Scientist: The surface our antibody Fv covers is mostly helical, with a little adjoining loop, and belongs to the Stress responsive A/B Barrel Domain from Actinomycetes.

The target sequence is MITHVVLFRFRPDARRHLESARAALASLDGQVPELRSISVGVNVLASDRAYDLGLVAQFDDLDALAAYRAHPAHRAVAATVDDHCTSTISVDYES

The starting design is VH: QVQLVQSGAEVKKPGASVKVSCKASGYTFTNYYIHWVRQAPGQGLEWMGWIMPHPGITNYAQKFQGRVTMTRDTSISTAYMELSRLRSDDTAVYYCARVEFEDSSYNNRYLAYWGQGTLVTVSS VL: DIQMTQSPSSLSASVGDRVTITCRASQSVSSKLNWYQQKPGKAPKLLIYAASSLQSGVPSRFSGSGSGTDFTLTISSLQPEDFATYYCQQLGSDLSTFGQGTKVEIK

The predicted pose of the binder on its target:
């Protein structure tokens, strides 16, 4: 099992898109066969190190994660969300 | 092969609404955004917005916010664009187009597949 | 909003001429710039994507260059079938803008 964690920091002028971005990422559930589960949330605690949007997703293995990243639906959503961001960070770990 | 086939020409009075359809075939409809672009006679191309067919999320150009509604019916692979409170300067050919991506980095996107266009004429 | 300004608005040229069309963005679009050709009564046809990548089936006399704010479409040797209007487009996630078009007429 691979857990995929991504945090997104938005440009100030793009923060109006936070809820739409959350919904778009969440919509990948059930649309991408290799995606076991996904949880997406908007940050609720302000701090200097806080990001604006986070996701946690699970895959059977690294091949499933790779297939998810290549899936057309994911590519469309990722492109949309990436355009709003100043920073995107991730970690992938065995679980 | 990918095809986008649009509904036929329409003639409308000012103040009415029009709903243009765009039927997709040759691919998984829910995997790709549909963009709408219009062109008034003798004028350039004007982007109107896009719809993500699943789950139906839309994004409209500011000029059309409040007058345009983009919808779809996934059971028949069809996108719709409805424009309300029509004016004579809404006379145009309306196109649907499917976005395409070049690589896995998500950076490059373009409109490679276009419908044939739908002429909407608004006249008193 | 990002504005796209094309130059010239129209031009006349002879078969065999080198034709250059420019597109300027009001702010950087990186390489997210496409070029389209449109003939009367037809839908636009993609020529160039990602500023410089030639779409499959497009003749090699077409090329694109530039990044950031300044972009160029070049036709190295104009052919009679290149009589058309050309549009640049920036295509982002929350906004897309076309240039106003450049009409190319054959002398």
């Amino acid at each position: 099992m691979i857990t995929h964690v991504v945090l997104f920091r938005f440009r100030p002028d793009a923060r109006r898109h936070l809820e739409s971005a959350r919904a778009a990422l969440a919509s990948l559930d059930g649309q991408v066969p290799e995606l076991r589960s996904i949880s997406v949330g908007v940050n609720v605690l302000a701090s200097d190190r806080a990001y604006d949007l986070g996701l946690v997703a699970q895959f059977d293995d690294l091949d499933a994660l790779a297939a998810y990243r290549a899936h057309p639906a994911h590519r469309a959503v990722a492109a949309t969300v990436d355009d709003h961001c100043t920073s995107t960070i991730s970690v992938d770990y065995e679980s | 092969q990918v095809q986008l086939v649009q509904s036929g020409a329409e003639v409308k009075k000012p103040g009415a609404s029009v709903k243009v359809s765009c039927k997709a075939s040759g691919y998984t409809f829910t995997n790709y955004y549909i963009h709408w672009v219009r062109q008034a006679p003798g004028q350039g191309l004007e982007w109107m917005g896009w719809i993500m067919p699943h789950p139906g999320i839309t994004n409209y150009a500011q000029k059309f916010q409040g007058r345009v509604t983009m919808t779809r019916d996934t059971s028949i692979s069809t996108a719709y664009m409805e424009l309300s409170r029509l004016r004579s300067d809404d006379t145009a050919v309306y196109y649907c187009a499917r976005v395409e991506f070049e690589d896995s980095s998500y950076n490059n996107r373009y409109l490679a597949y276009w419908g044939q266009g739908t002429l909407v004429t608004v006249s008193s | 909003d990002i504005q796209m300004t094309q130059s010239p608005s129209s031009l006349s040229a002879s078969v065999g001429d080198r034709v250059t069309i420019t597109c300027r963005a009001s702010q950087s679009v990186s390489s997210k710039l496409n070029w389209y050709q449109q003939k009367p009564g037809k839908a636009p046809k993609l020529l160039i994507y990602a500023a410089s990548s030639l779409q499959s089936g497009v003749p090699s006399r077409f090329s694109g260059s530039g990044s950031g704010t300044d972009f160029t479409l070049t036709i190295s040797s104009l052919q009679p079938e290149d009589f058309a209007t050309y549009y640049c487009q920036q295509l982002g996630s929350d906004l897309s803008t076309f240039g106003q078009g450049t009409k190319v007429e054959i002398k």

How do the two meet?

Colleague: All the structures and binding outcomes here are computational predictions, not experimental measurements. Numbering runs sequentially along each chain, with no antibody scheme. VH CDR-H1 lies by target Gln31 and Pro72, CDR-H2 covers the helix around target Ala24, and CDR-H3 follows the one around target Ala79. VL reaches target His17, Thr80 and Asp83.

Scientist: What does VH D103K do in CDR-H3?

Colleague: It ranks far worse than the starting design. VH Asp103 makes a backbone hydrogen bond with target Arg75, and with lysine the model finds no reliable placement for the binder. A positive charge beside that arginine is a plausible cause.

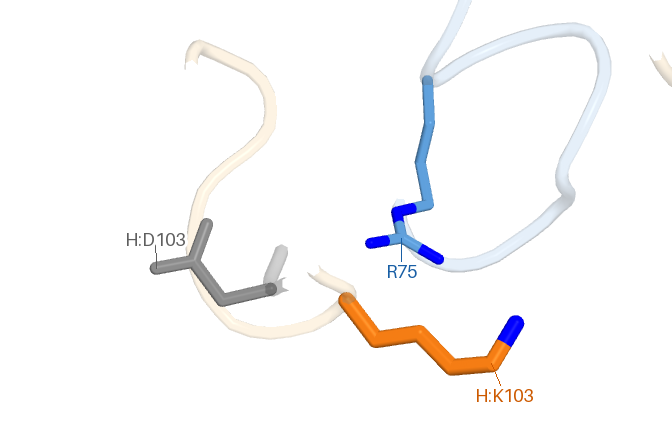
VH D103K is laid onto the earlier pose near target Arg75, with the old side chain gray, the new one orange and target residues blue. Each close-up shows one of several predicted models, with close polar atoms joined by dashes; the text follows the consensus of the predictions, so the two can differ.

Scientist: And VH N31Y, in CDR-H1?

Colleague: That design is predicted to bind more tightly and becomes the incumbent. VH Asn31 hydrogen-bonds to target Gln31 and touches Pro72. Tyrosine gives up the bond but spreads across target His71, Pro72 and Ala73, a patch that probably suits a broad ring. Nearby, VH Thr30 now bonds to target Gln31 through its side chain instead of its backbone, while VH His54 loses its bond to target Ser27.

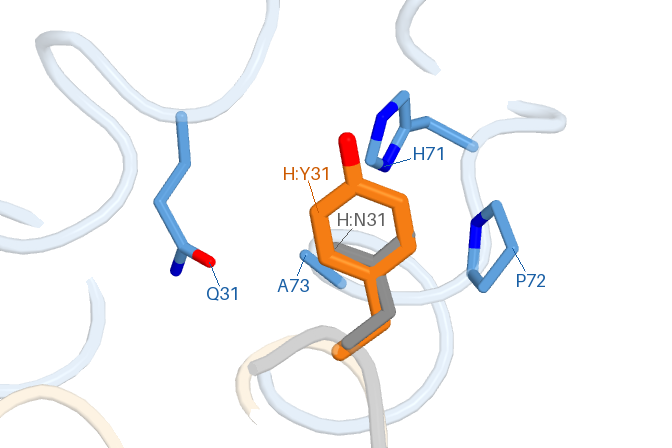
VH N31Y is shown with target Gln31, His71, Pro72 and Ala73.

Scientist: What about VH T30G, next door?

Colleague: The calculation strongly disfavors it. Glycine has no hydroxyl to continue VH Thr30's hydrogen bond with target Gln31, and no dependable complex emerges. Extra loop flexibility may also contribute.

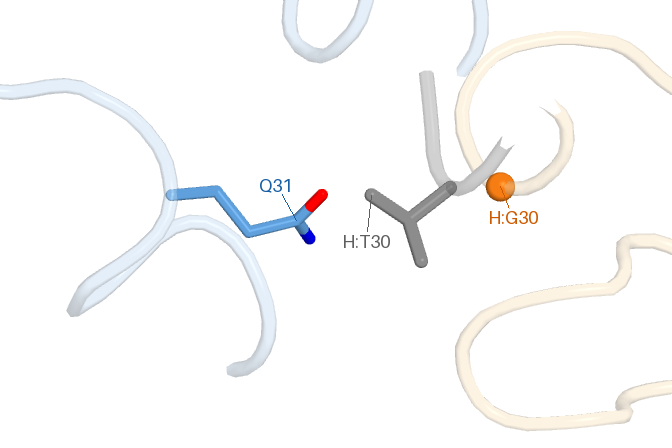
VH T30G is shown with target Gln31.

Scientist: How does VL G92I fare in CDR-L3?

Colleague: It ranks worse than the incumbent. VL Gly92 only grazes target Asp83, whereas isoleucine rests against it, and VH Phe101 gains contact with target Arg75. The added contact doesn't pay, perhaps because a hydrocarbon is a poor neighbor for a carboxylate.

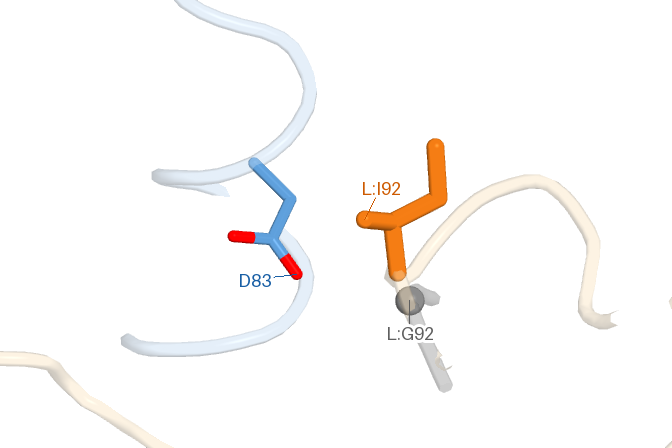
VL G92I is shown with target Asp83.

Scientist: What happens with VH M52L in CDR-H2?

Colleague: It is much less likely to bind, by the model. VH Met52 nestles against target Ala24 and Val77, bridging the helices, and the leucine design has no trustworthy docking. Both residues are hydrophobic, so I suspect methionine's longer, unbranched shape matters.

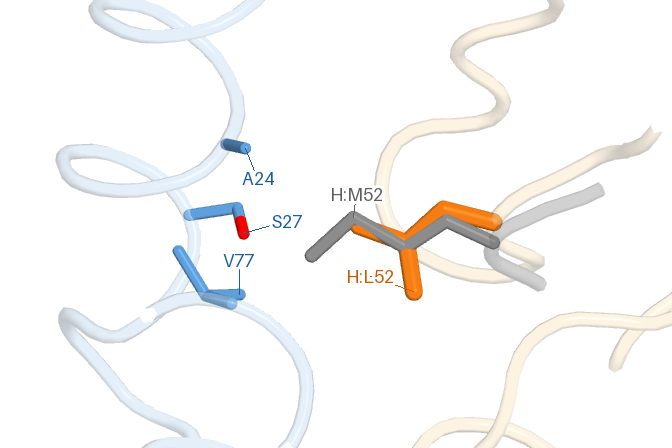
VH M52L is shown with target Ala24, Ser27 and Val77.

Scientist: And VH N107R in CDR-H3?

Colleague: The ranking is about the same, so the incumbent stays. VH Asn107 skims target Ala79, Asp82 and Asp83. Arginine leans on Asp82 but forms no salt bridge, which may be why the complementary charge brings nothing.

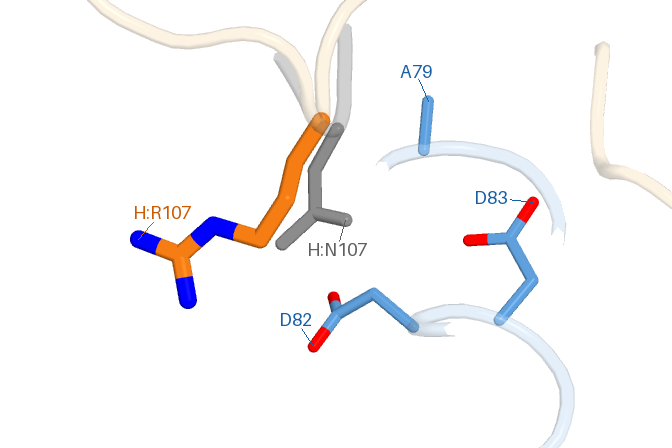
VH N107R is shown with target Ala79, Asp82 and Asp83.

Scientist: What about its neighbor, with VH Y106I?

Colleague: Predicted binding is essentially unchanged, and tyrosine is kept. Both side chains lie against target Arg75, Ala78 and Ala79, suggesting that nonpolar bulk suffices here. VH Asp103 also trades a salt bridge with target Arg75 for a backbone hydrogen bond.

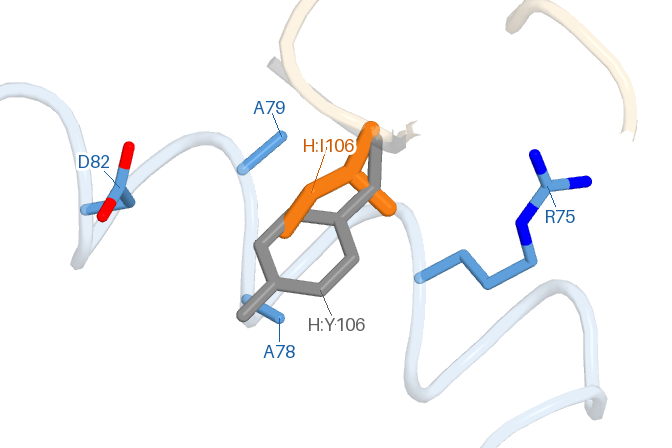
VH Y106I is shown with target Arg75, Ala78, Ala79 and Asp82.

Scientist: How does VH Y32I do in CDR-H1?

Colleague: That substitution is computed to be highly unfavorable. VH Tyr32 sits against target Pro72, and with isoleucine the model cannot settle on a binding mode. Aromatic faces pair well with proline rings, which a branched aliphatic chain may not reproduce.

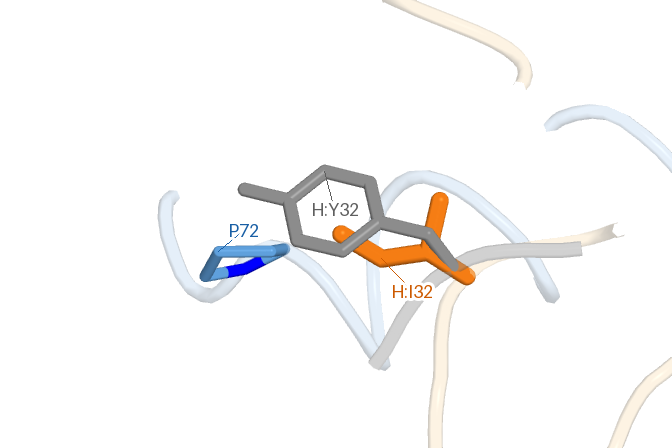
VH Y32I is laid onto the earlier pose beside target Pro72.

Scientist: And VH Y33L, one position along?

Colleague: It ranks far better and becomes the incumbent, with VH Tyr31 carried along. VH Tyr33 contacts target Ala76 and Thr80 and hydrogen-bonds to the latter, while leucine merely brushes Thr80. Elsewhere, VH Phe101 gains contact with target Arg75, VH Asp103 gains a backbone hydrogen bond to it, and VL Asp94 forms a salt bridge with target Arg11 while leaving His17. VH Arg109 and VL Ser93 lose hydrogen bonds to target Ala79 and Asp83, respectively. The smaller side chain may let the surrounding loops seat better, though leucine's own contacts don't explain the gain.

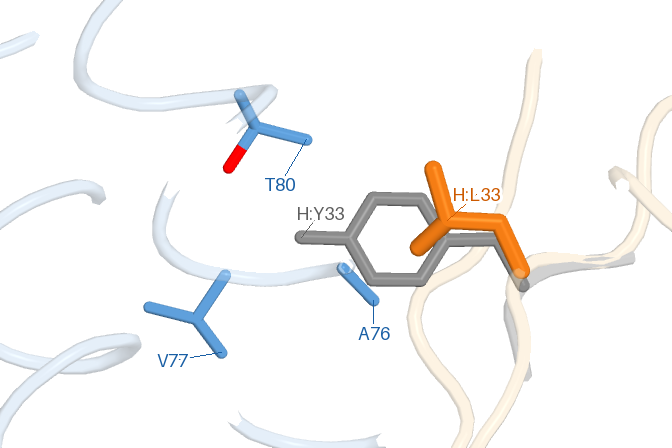
VH Y33L is shown with target Ala76, Val77 and Thr80.

Scientist: What does VH E102Q do in CDR-H3?

Colleague: The calculation is indifferent to it, so glutamate stays. VH Glu102 has a backbone hydrogen bond with target Arg75, and glutamine makes no lasting contact. Neither that bond nor the charge appears essential.

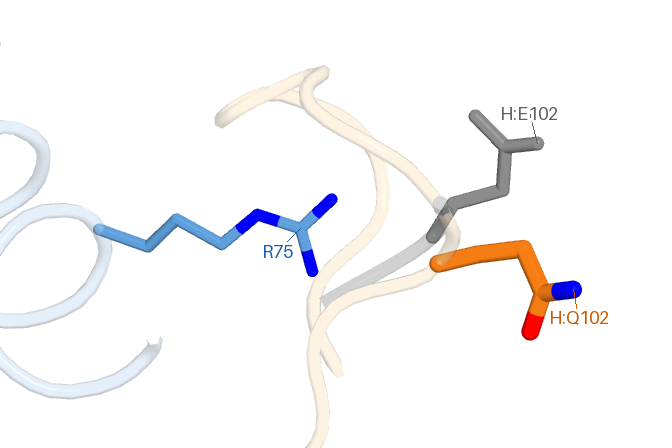
VH E102Q is shown with target Arg75.

Scientist: What about VH T30Y?

Colleague: The design is predicted to bind far more weakly. Tyrosine lies against target Gln31 but loses threonine's hydrogen bond to it. Taken with the glycine result, this suggests the position needs a small, well-placed polar group.

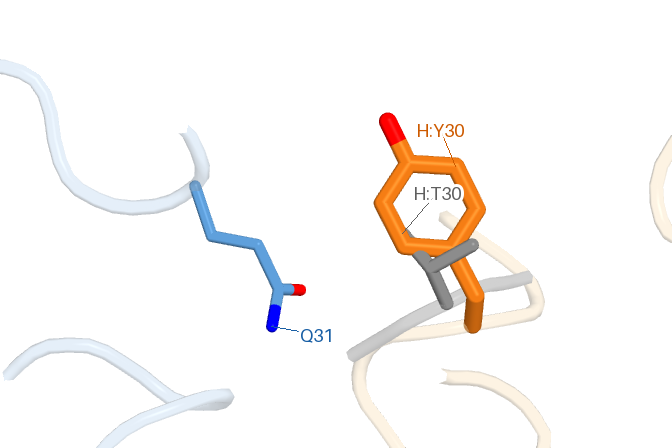
VH T30Y is shown with target Gln31.

Scientist: And VH Y31S?

Colleague: Serine is disfavored by the calculation. It keeps tyrosine's contacts with target Pro72 and Ala73 but not His71, and VH Thr30 loses its bond to target Gln31. The ring seems to cover more of the patch and may steady its neighbor.

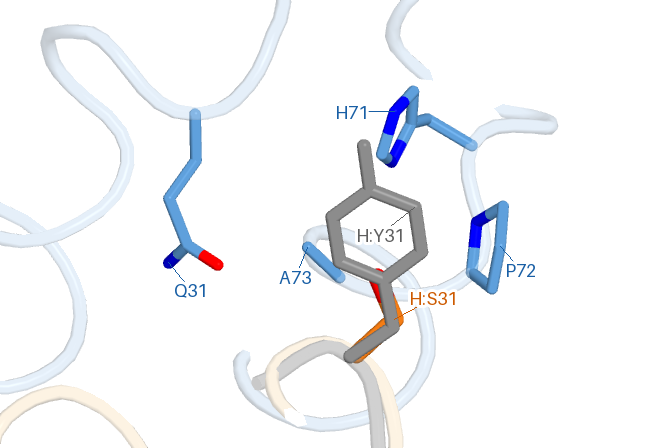
VH Y31S is shown with target Gln31, His71, Pro72 and Ala73.

Scientist: How about VH Y31K?

Colleague: Lysine ranks far below the incumbent. Where tyrosine covers target His71, Pro72 and Ala73, this design yields no convincing arrangement. Length apparently cannot replace a flat, uncharged face, and the charge may be unwelcome.

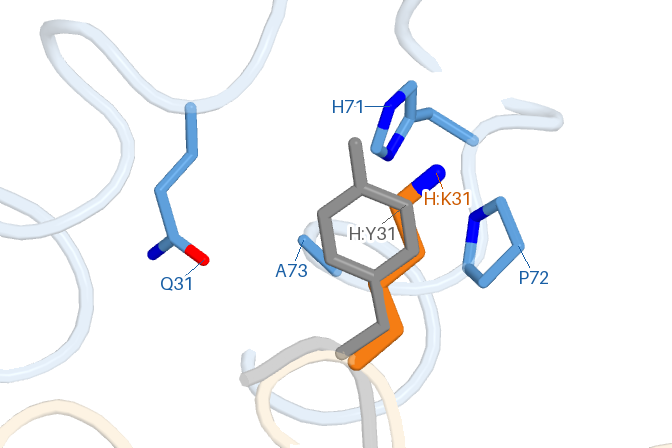
VH Y31K is shown with target Gln31, His71, Pro72 and Ala73.

Scientist: What comes of VL D94N in CDR-L3?

Colleague: It is about as likely to bind, by the model, and aspartate stays. VL Asp94 has a salt bridge with target Arg11 and both touches and hydrogen-bonds to His84. Asparagine retains only the hydrogen bond, and VH Arg109 loses contact with target Ala79. So the salt bridge looks dispensable, and is unlikely to account alone for the gain from VH Y33L.

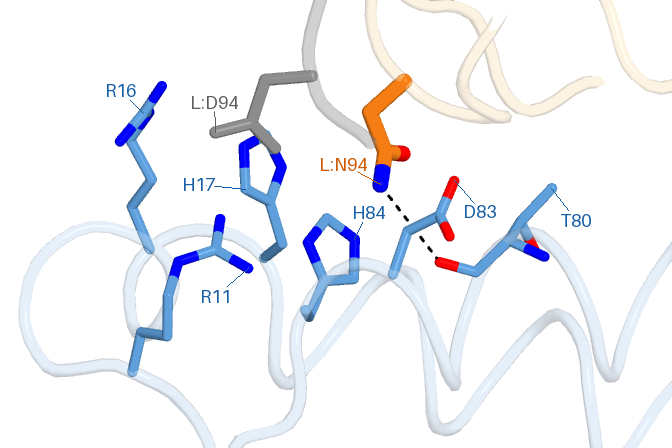
VL D94N is shown with target Arg11, Arg16, His17, Thr80, Asp83 and His84.

Scientist: And VH Y32W?

Colleague: It is computed to be unfavorable. Tryptophan meets target Pro72 just as tyrosine does, and VH Tyr31 gains contact with target Gln31. The contacts don't explain the drop, though the larger ring may fit the loop less well.

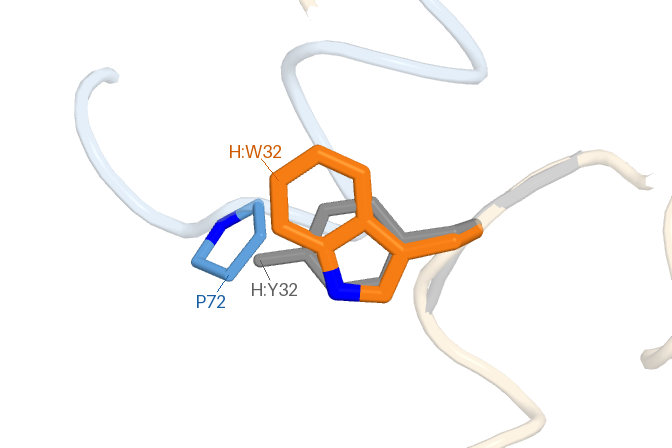
VH Y32W is shown with target Pro72.

Scientist: What about VL S93H?

Colleague: It ranks level with the incumbent, which stays. By now VL Ser93 is only in marginal contact with target Asp83, and histidine just skims Asp83 and Arg11. Neither seems engaged enough to matter.

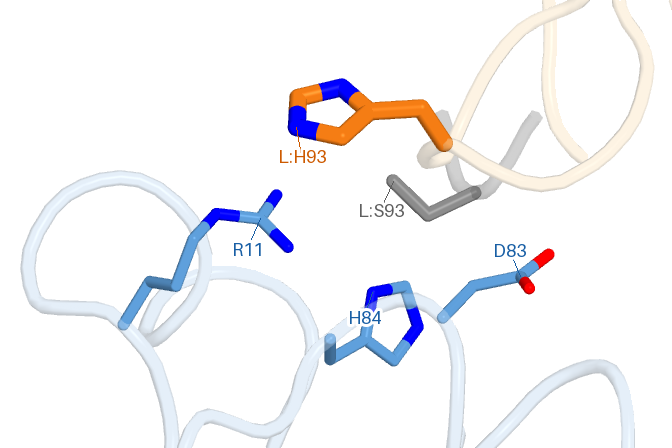
VL S93H is shown with target Arg11, Asp83 and His84.

Scientist: How does VH Y32N fare?

Colleague: Predicted binding is much weaker. Tyrosine's contact with target Pro72 disappears, and asparagine finds no stable partner. Since tryptophan costs less than isoleucine or asparagine, I infer that this position prefers an aromatic ring, ideally of tyrosine's size.

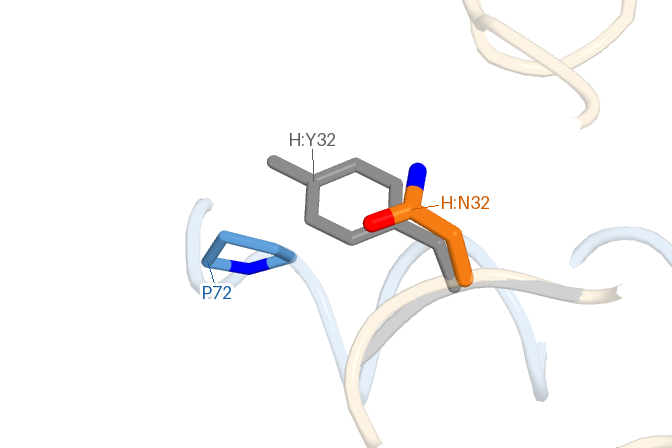
VH Y32N is shown with target Pro72.

Scientist: And VH P55G in CDR-H2?

Colleague: It is heavily disfavored by the calculation. VH Pro55 rests on target Ser27, and with glycine the binder's position becomes uncertain. Glycine removes both the contacting ring and its restraint on the backbone, and either could matter.

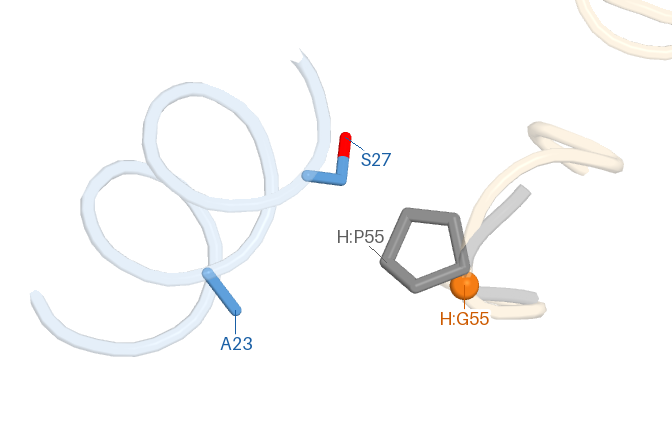
VH P55G is laid onto the earlier pose near target Ala23 and Ser27.

Scientist: Which design comes out best overall?

Colleague: The one carrying VH N31Y/Y33L, with VL unchanged. It ranks far better than the start, although its predicted interface is only moderately confident.

Its sequence is VH: QVQLVQSGAEVKKPGASVKVSCKASGYTFTYYLIHWVRQAPGQGLEWMGWIMPHPGITNYAQKFQGRVTMTRDTSISTAYMELSRLRSDDTAVYYCARVEFEDSSYNNRYLAYWGQGTLVTVSS VL: DIQMTQSPSSLSASVGDRVTITCRASQSVSSKLNWYQQKPGKAPKLLIYAASSLQSGVPSRFSGSGSGTDFTLTISSLQPEDFATYYCQQLGSDLSTFGQGTKVEIK

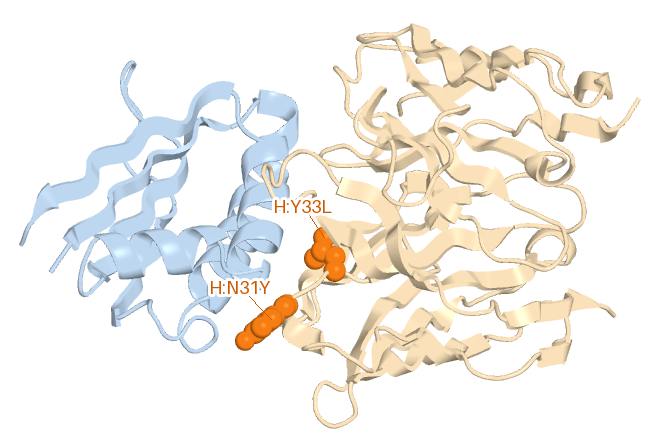
The whole final complex is shown with the target pale blue, the binder pale orange and the side chains that differ from the start as orange spheres.

Scientist: So what does this target want from a binder?

Colleague: The predictions favor tyrosines at VH positions 31 and 32 over the patch around target Pro72, with VH Thr30 hydrogen-bonding to target Gln31. At VH position 33 they prefer leucine to tyrosine, despite its sparser contact. In CDR-H2 they favor flexible, hydrophobic Met52 against target Ala24 and Val77, and rigid Pro55 against target Ser27. In CDR-H3 they favor keeping Asp103 by target Arg75. VH Trp50, His54, Ile57, Phe101 and Arg109 also line the interface but are untested.

VH positions 102, 106 and 107 and VL positions 93 and 94 each tolerate the substitution tried, without gain. The model argues against lysine at VH position 31 or 103, glycine at VH position 30 or 55, leucine at VH position 52, swapping out VH Tyr32, and added bulk at VH position 30 or VL position 92.